User: The target is a Streptomyces DNA primase/polymerase bifunctional N-terminal domain-containing protein.

Target sequence: MSTEEVRTHVADWLACTLPSPEEAQSEWDTGAPAMLRVGGLFDAVCIPSDVVRAAARSNGWAVIDGFLGEVLDGPVIHDPHRWFYALVPPRTTEAWRSPFARCLGGGAWLGVPRTDRTTLETSDPYWSVPLKSAGDLCSPHAVSELIDLGHRRLVEGAR

Starting minibinder: SREEAERTVKRKIFAFKIQKGLTVFTEEEYQSVARVAKELVAQGLTTDADAKKAADEWAKKNRQ

The two are predicted to dock like this:
Amino acid sequence: MSTEEVRTHVADWLACTLPSPEEAQSEWDTGAPAMLRVGGLFDAVCIPSDVVRAAARSNGWAVIDGFLGEVLDGPVIHDPHRWFYALVPPRTTEAWRSPFARCLGGGAWLGVPRTDRTTLETSDPYWSVPLKSAGDLCSPHAVSELIDLGHRRLVEGAR
Amino acid sequence: SREEAERTVKRKIFAFKIQKGLTVFTEEEYQSVARVAKELVAQGLTTDADAKKAADEWAKKNRQ
């Protein structure tokens, strides 16, 4: 399956968060992120960028993207300078206990970048780590371990 | 159609908000933007400038 075929299947899958998937496709056709429902097909862990930078011991976004791909092996959206959103299975919020990052579930909407937006080019969100295939999400345990590492390193650096 | 215009204006408002760093919305906030878009279309205020102004006004009411 080609890169374009994978991106199309992933985009189709993401659009299924909406009753009318065509709305997401229309938003992406303009180049803007699409507003997608959280809680149906995925939850999202909202991680402060400081925590991610500390975990990676880097301020270079390309280095951080590579680090996240290795550690999480799952999709991550970067809202530049503010937040990373790790996409996790639906209902992850029910068991989520970390005090250092919030897990978003039902009742939230997230601006999701078009699947070909994989580098920092504007202030808009982009895929720090793209989905490898439809439904291939981050392990909540791996995300929690990343957050604990980042928090620990922030505390070390503050001393 | 009216519905198409409402979707277009809503999309423009969200795009402006995301550019300003607001990427996550609650259901209430999402529906609030949808209501603003319907109001703008009803008034014939459908330009990019109209949507940008509405996004700025929305931010004053909901995030400040």
């Amino acid at each position: 399956m080609s890169t374009e075929e994978v991106r199309t299947h992933v985009a189709d899958w993401l659009a299924c968060t909406l009753p009318s998937p065509e709305e997401a496709q229309s938003e992406w056709d303009t180049g803007a992120p699409a507003m997608l429902r959280v809680g149906g097909l995925f939850d999202a862990v909202c991680i402060p960028s400081d925590v991610v930078r500390a975990a990676a011991r880097s301020n270079g976004w390309a280095v951080i993207d590579g680090f996240l791909g290795e550690v999480l092996d799952g999709p991550v959206i970067h809202d530049p300078h503010r937040w990373f959103y790790a996409l996790v299975p639906p209902r992850t919020t029910e068991a989520w206990r970390s005090p250092f990052a919030r897990c978003l579930g039902g009742g939230a909407w997230l601006g999701v970048p078009r699947t070909d937006r994989t580098t920092l080019e504007t202030s808009d969100p982009y895929w720090s780590v793209p989905l490898k295939s439809a439904g291939d999400l981050c392990s909540p345990h791996a995300v929690s371990e990343l957050i604990d590492l980042g928090h620990r390193r922030l505390v070390e650096g503050a001393r | 159609s009216r519905e198409e215009a409402e979707r277009t204006v809503k999309r423009k408002i969200f795009a402006f908000k995301i550019q300003k760093g607001l990427t996550v919305f609650t259901e209430e906030e999402y529906q609030s933007v949808a209501r603003v878009a319907k109001e703008l279309v009803a008034q014939g205020l459908t330009t990019d400038a109209d949507a940008k102004k509405a996004a700025d006004e929305w931010a004053k009411k909901n995030r400040q």

Advisor: All structures here are modelled, so every effect on binding is a prediction, not a measurement.

User: In the binder's first helix, R11 rests against target E27 and T30. What does R11Q do?

Advisor: Predicted binding is stronger, making this the current lead. Q11 still touches target E27 and hydrogen-bonds to S26 and the E23 backbone. Its shorter, neutral side chain probably suits these polar groups.

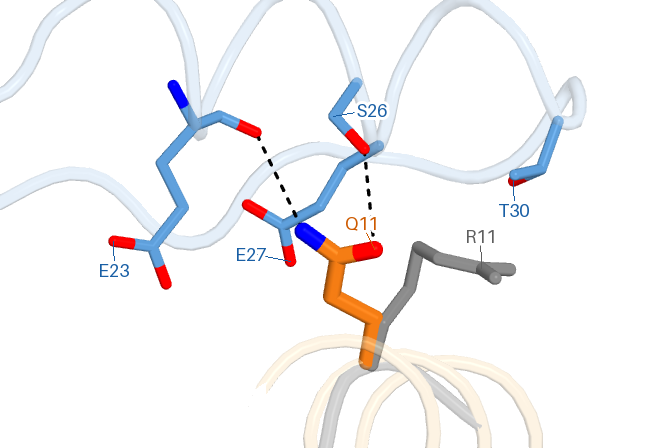
R11Q beside target E23, S26, E27 and T30, with the old side chain gray, the new one orange and target residues blue. Dashes in these pictures mark polar contacts in a single prediction; the text counts only contacts that most of the models share.

User: What about K10H, F14L and T23V? K10 forms a salt bridge with target E23, F14 touches M35, and T23 hydrogen-bonds to D79 and G111.

Advisor: Computed binding goes down, so the current lead stays. L14 still meets target M35, but the salt bridge, the D79 bond and binder Q11's hydrogen bonds disappear. Valine's lack of a hydroxyl may contribute.

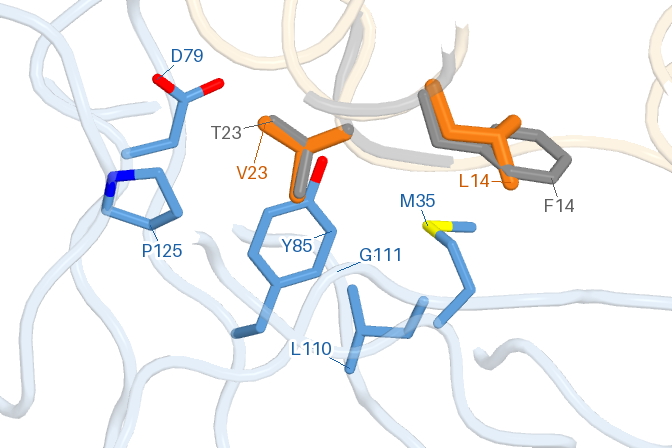
T23V and F14L with target M35, D79 and G111.

User: And Q11H, G21W and T23L? Q11 bonds to target E23 and S26, G21 grazes D79 and R82, and T23 bonds to D79.

Advisor: Predicted affinity decreases sharply. The variant cannot be placed reliably, leaving its contacts unknown. Tryptophan may fit poorly in glycine's loop position.

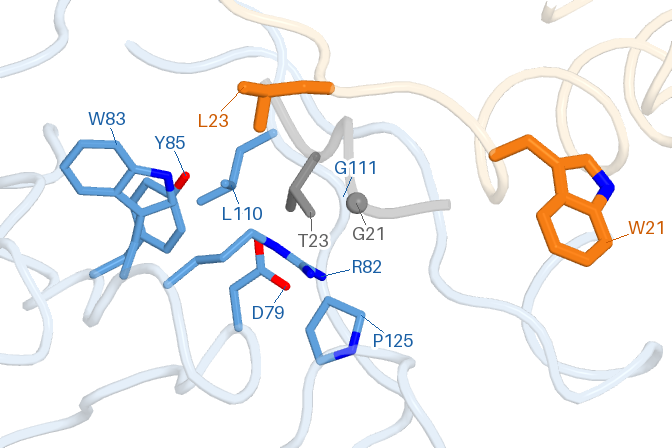
T23L and G21W laid onto the earlier design's pose, near target D79, R82 and G111.

User: I18 touches target P33, M35 and P125, while on the binder's strand V24 meets target Y85 and L104, and F25 meets M35. How do I18V, V24W and F25V fare?

Advisor: The step is predicted to be harmless, but is not kept. W24 additionally reaches target R102, A108 and L110, while both new valines miss M35. Gains and losses may cancel.

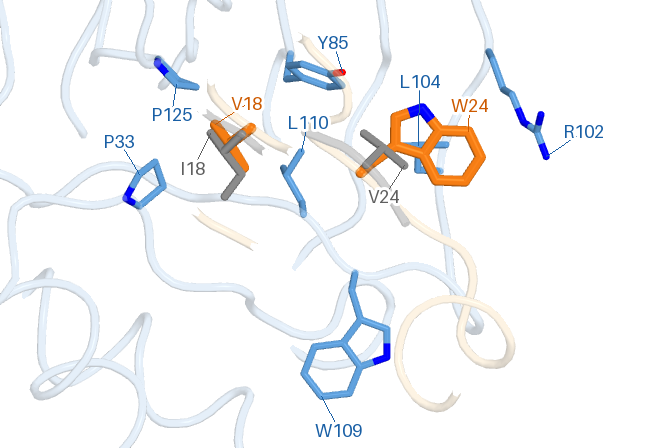
V24W and I18V among target P33, Y85, R102 and L104.

User: What of Q19Y, G21Q and E27Y? Binder Q19 hydrogen-bonds to target S123, G21 skims D79 and R82, and binder E27 bonds to G107 and W109.

Advisor: They are predicted to destabilize the complex severely. No dependable binding geometry emerges, so contacts cannot explain why.

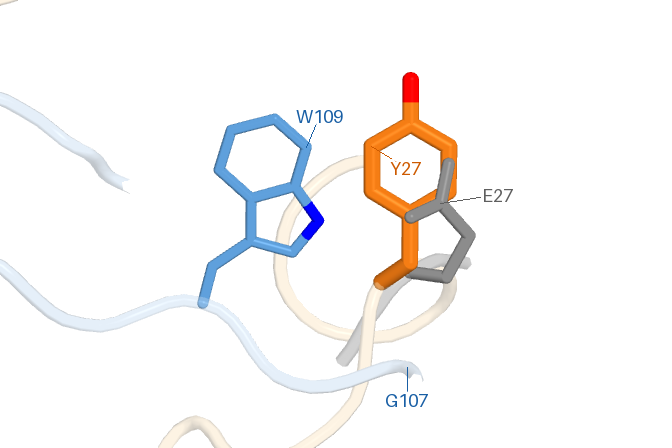
E27Y near target G107 and W109.

User: Binder R7 lies against target E23, while K17 and Q43 have no lasting target contact. What follows from R7M, K17L and Q43K?

Advisor: Computed binding goes up, and this becomes the current lead. M7 still touches target E23, and L17 and K43 stay off the interface. Binder Q19 gains a backbone hydrogen bond with target H81, and Y30 gains contact with M35 as I18 loses it. The helices may settle differently, but no single replacement can be credited.

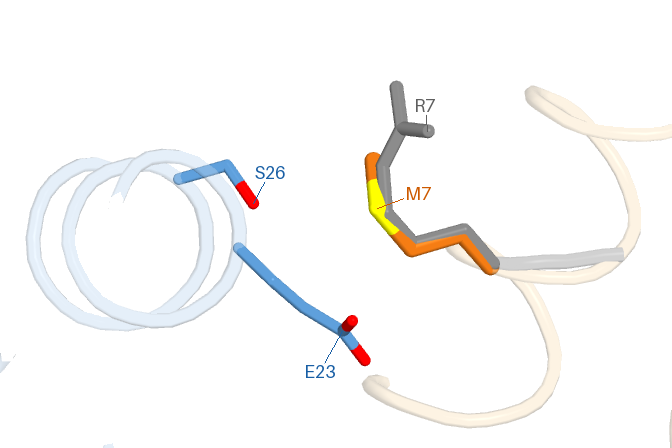
R7M beside target E23 and S26.

User: In this lead, M7 touches target E23, F14 touches M35, and binder E27 forms a salt bridge with target R37. What about M7N, F14Y and E27T?

Advisor: Predicted binding is weaker. N7 hardly reaches target E23, Y14 retains M35, and T27 keeps the G107 and W109 bonds but loses R37. Removing the negative charge could contribute.

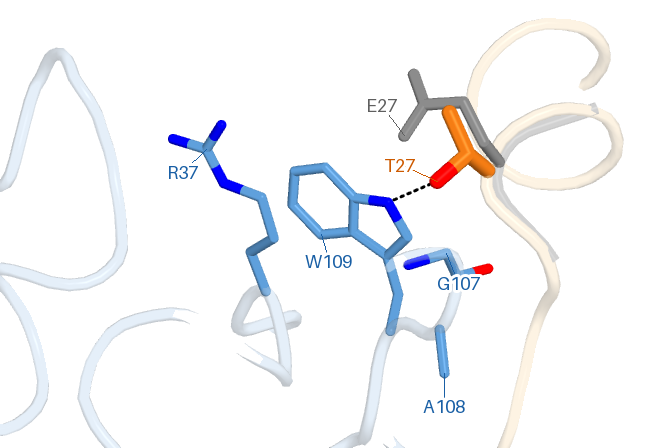
E27T with target R37, G107 and W109.

User: Suppose Q11I, F14D and E27K replace the residues contacting target S26, M35 and R37, respectively?

Advisor: That is predicted to be very harmful, with no trustworthy placement. Plausibly, isoleucine forfeits glutamine's hydrogen bonds, aspartate suits the target's hydrophobic M35 poorly, and lysine repels R37.

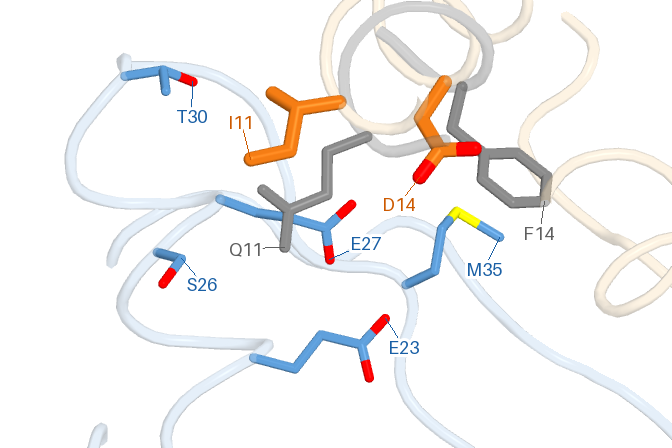
Q11I and F14D near target E23, S26 and M35.

User: How about M7Y, K10I and I18F? M7 and K10 contact target E23, and I18 sits against P33 and P125.

Advisor: Predicted affinity decreases, although Y7 hydrogen-bonds to target E23 and E27. I10 loses the salt bridge, and F18 trades target P125 for M35 and G111. The ring may fit less well there, though its effect is not isolated.

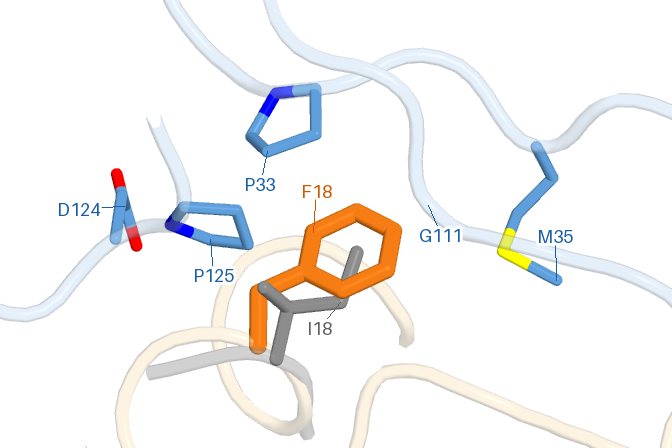
I18F among target P33, M35, G111 and P125.

User: Binder T23 bonds to target D79 and, backbone to backbone, G111. What does T23Y do alone?

Advisor: It is predicted to destabilize the complex. Y23 keeps the backbone bond and touches target D79 and P125, but the D79 hydrogen bond goes, as does binder Q19's bond to H81. Threonine probably holds its hydroxyl at a distance that the longer tyrosine cannot match.

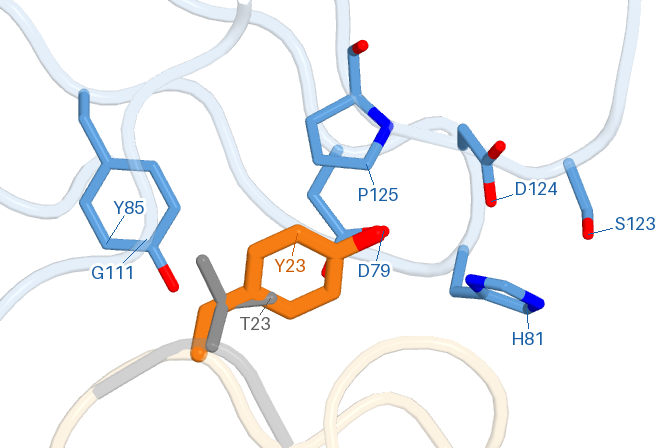
T23Y with target D79, H81, G111 and P125.

User: And K10L, replacing the lysine paired with target E23?

Advisor: Computed binding is essentially unchanged, and the current lead stays. L10 makes no persistent target contact, so the salt bridge seems dispensable, perhaps because water competes for those charges.

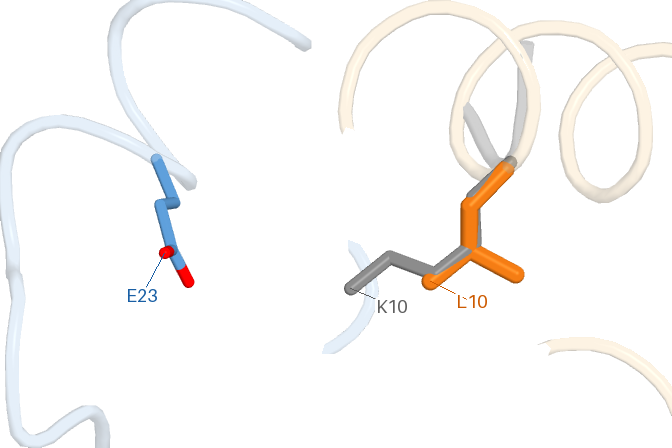
K10L beside target E23.

User: What happens with M7R, F25W and E27A? M7 touches target E23, F25 touches M35, and binder E27 engages R37, G107 and W109.

Advisor: This step is predicted to be harmful. R7 and W25 keep their predecessors' contacts, whereas A27 retains only the backbone bond to target G107. The missing carboxylate is a plausible cause.

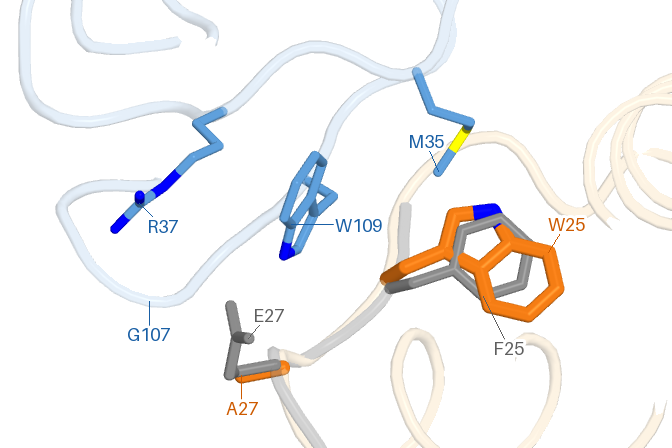
F25W and E27A with target M35, R37 and W109.

User: Binder K10 pairs with target E23, A15 brushes A32, and V24 nestles against Y85 and L104. What about K10Y, A15I and V24A?

Advisor: Predicted binding is much weaker. Y10 bonds to target E27 and I15 presses against A32, but A24 loses L104, and binder Q11 loses its bond to E23. Reduced hydrophobic coverage or crowding by I15 could be responsible.

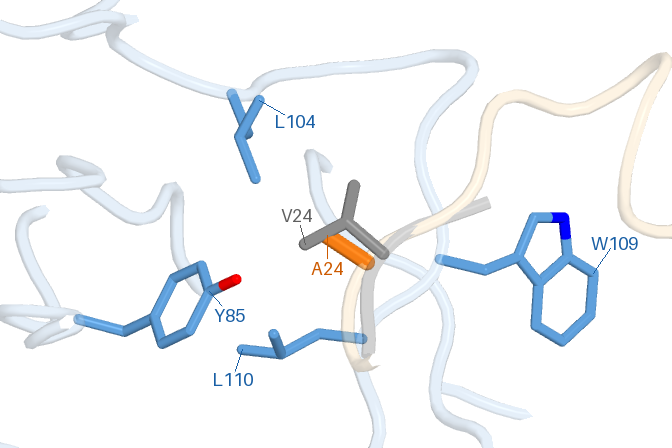
V24A near target Y85 and L104.

User: Binder K20 only grazes target H81. Does K20L matter?

Advisor: Predicted affinity holds about level, and the replacement is not kept. L20 is just as marginal to target H81, which probably explains why.

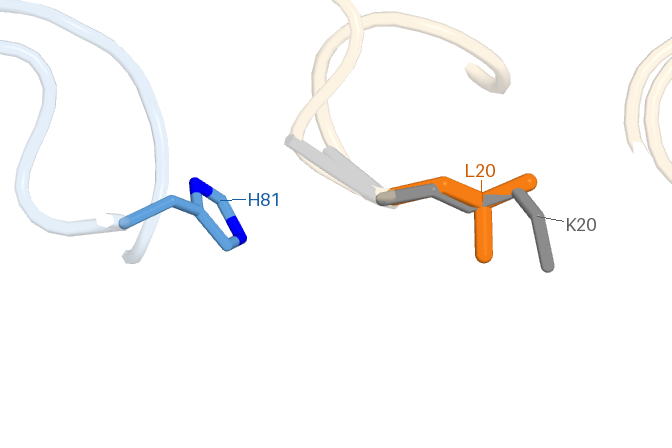
K20L beside target H81.

User: On the binder's strand, T26 lightly brushes target G107 and W109. What does T26H do?

Advisor: It is predicted to be harmless, and the current lead stands. H26 has the same faint contacts, suggesting this side chain contributes little.

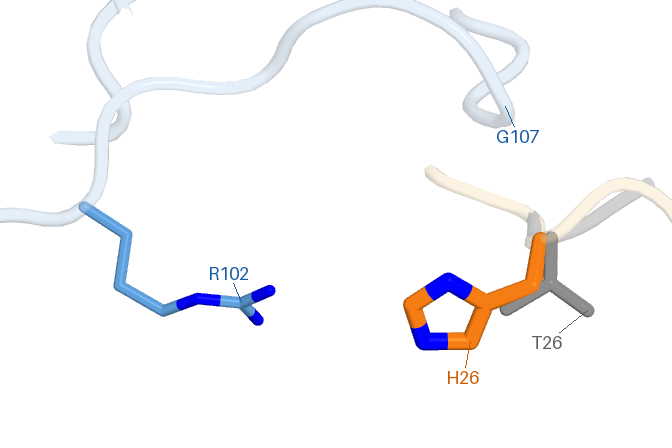
T26H near target R102 and G107.

User: What about E27D, shortening the binder residue that engages target R37, G107 and W109?

Advisor: Computed binding hardly moves, so glutamate stays. D27 keeps the bonds to target G107 and W109 without the R37 salt bridge. That direct pairing appears optional, though negative charge nearby may still help.

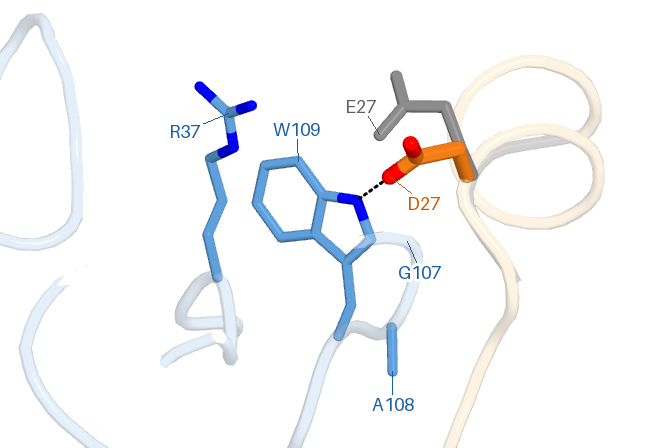
E27D with target R37, G107 and W109.

User: And T26Y, at the threonine skimming target G107 and W109?

Advisor: Predicted binding is about the same, and this is not carried forward. Y26 rests against target A108, and binder G21 gains a backbone bond with R82. Lost contacts with target H81 and M35 may offset these.

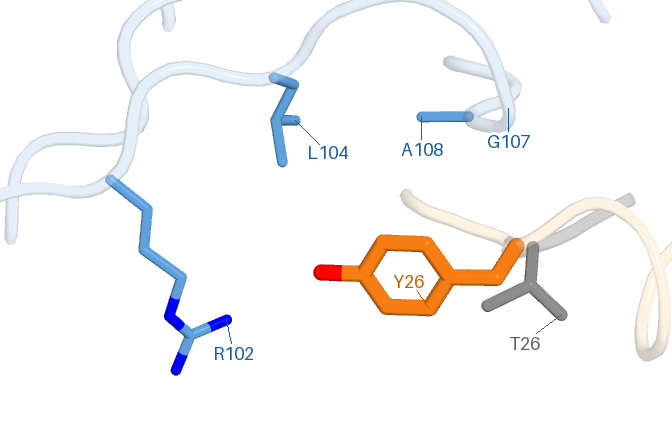
T26Y near target G107 and A108.

User: How do I18V, E27N and Y30L fare? I18 touches target P33 and P125, binder E27 pairs with R37, and Y30 covers M35 and W109.

Advisor: Computed binding goes down. V18 and L30 keep those partners, while N27 loses target R37 but still bonds to G107 and W109. Smaller hydrophobic surfaces and the lost charge may both matter.

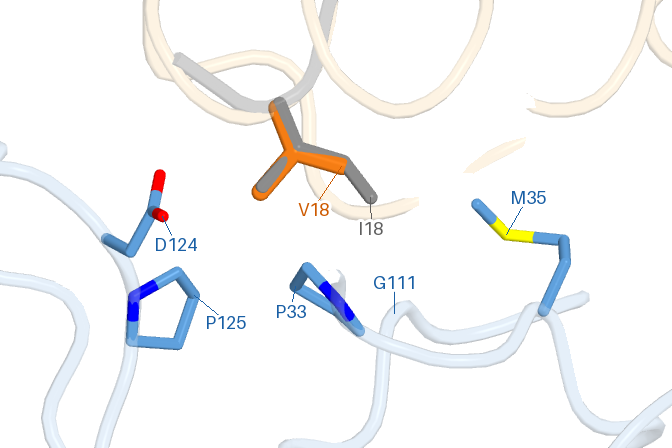
I18V among target P33, M35 and P125.

User: What of F14K, E27W and Y30L? F14 and Y30 meet target M35, and binder E27 engages R37, G107 and W109.

Advisor: Predicted affinity decreases steeply. K14 and L30 still touch target M35, and K14 adds a salt bridge with target E27. However, W27 merely leans on target W109, and binder M7, Q11 and Q19 lose contacts. Losing the hydrogen bonds at binder position 27 may unsettle the wider interface.

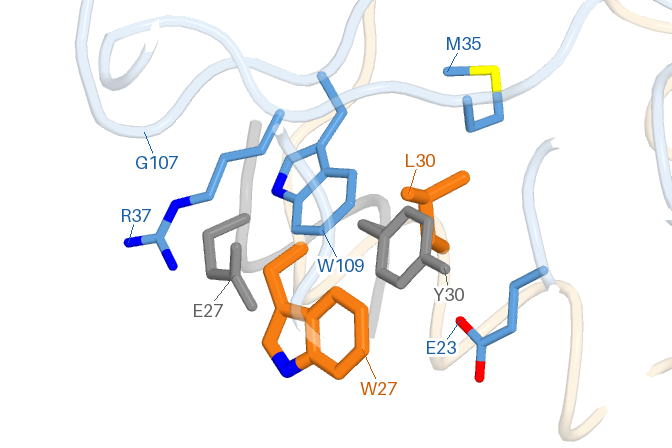
Y30L and E27W with target M35, R37, G107 and W109.

User: Which design comes out best, and what does this target want?

Advisor: The best carries R7M, Q43K, K17L and R11Q, and its predicted binding is much stronger than the starting design's, with a confidently modelled interface.

Final sequence: SREEAEMTVKQKIFAFLIQKGLTVFTEEEYQSVARVAKELVAKGLTTDADAKKAADEWAKKNRQ

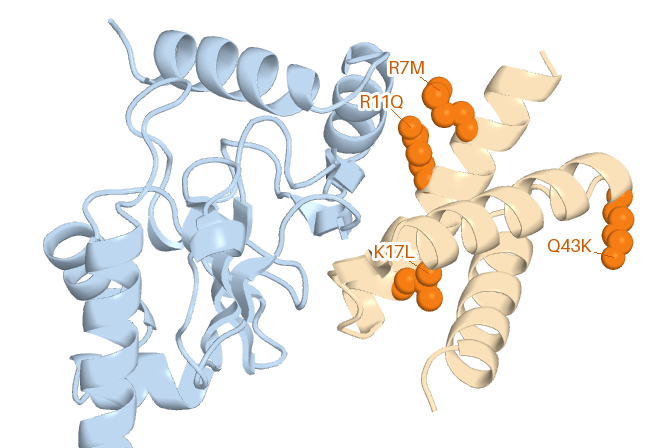
The final complex, with the target pale blue, the binder pale orange and side chains differing from the start as orange spheres.

The predictions favor a binder whose backbone at positions 23, 25 and 27 pairs with target G111, W109 and G107. The clearest side-chain preferences are glutamine at 11, bonding to target S26 and E23, and threonine at 23, bonding to D79. Either glutamate or aspartate serves at 27.

Combined replacements suggest, less firmly, keeping binder F14, F25 and Y30 around target M35, I18 against P33 and P125, and a hydrophobic residue at 24 large enough to reach L104. Binder M7, L17 and K43 are supported only as a group, while positions 10, 20 and 26 tolerate the single replacements tried.

The predictions argue against tyrosine at binder position 23 and, more tentatively, against charge at 14, alanine at 24, and aromatic or positive residues at 27.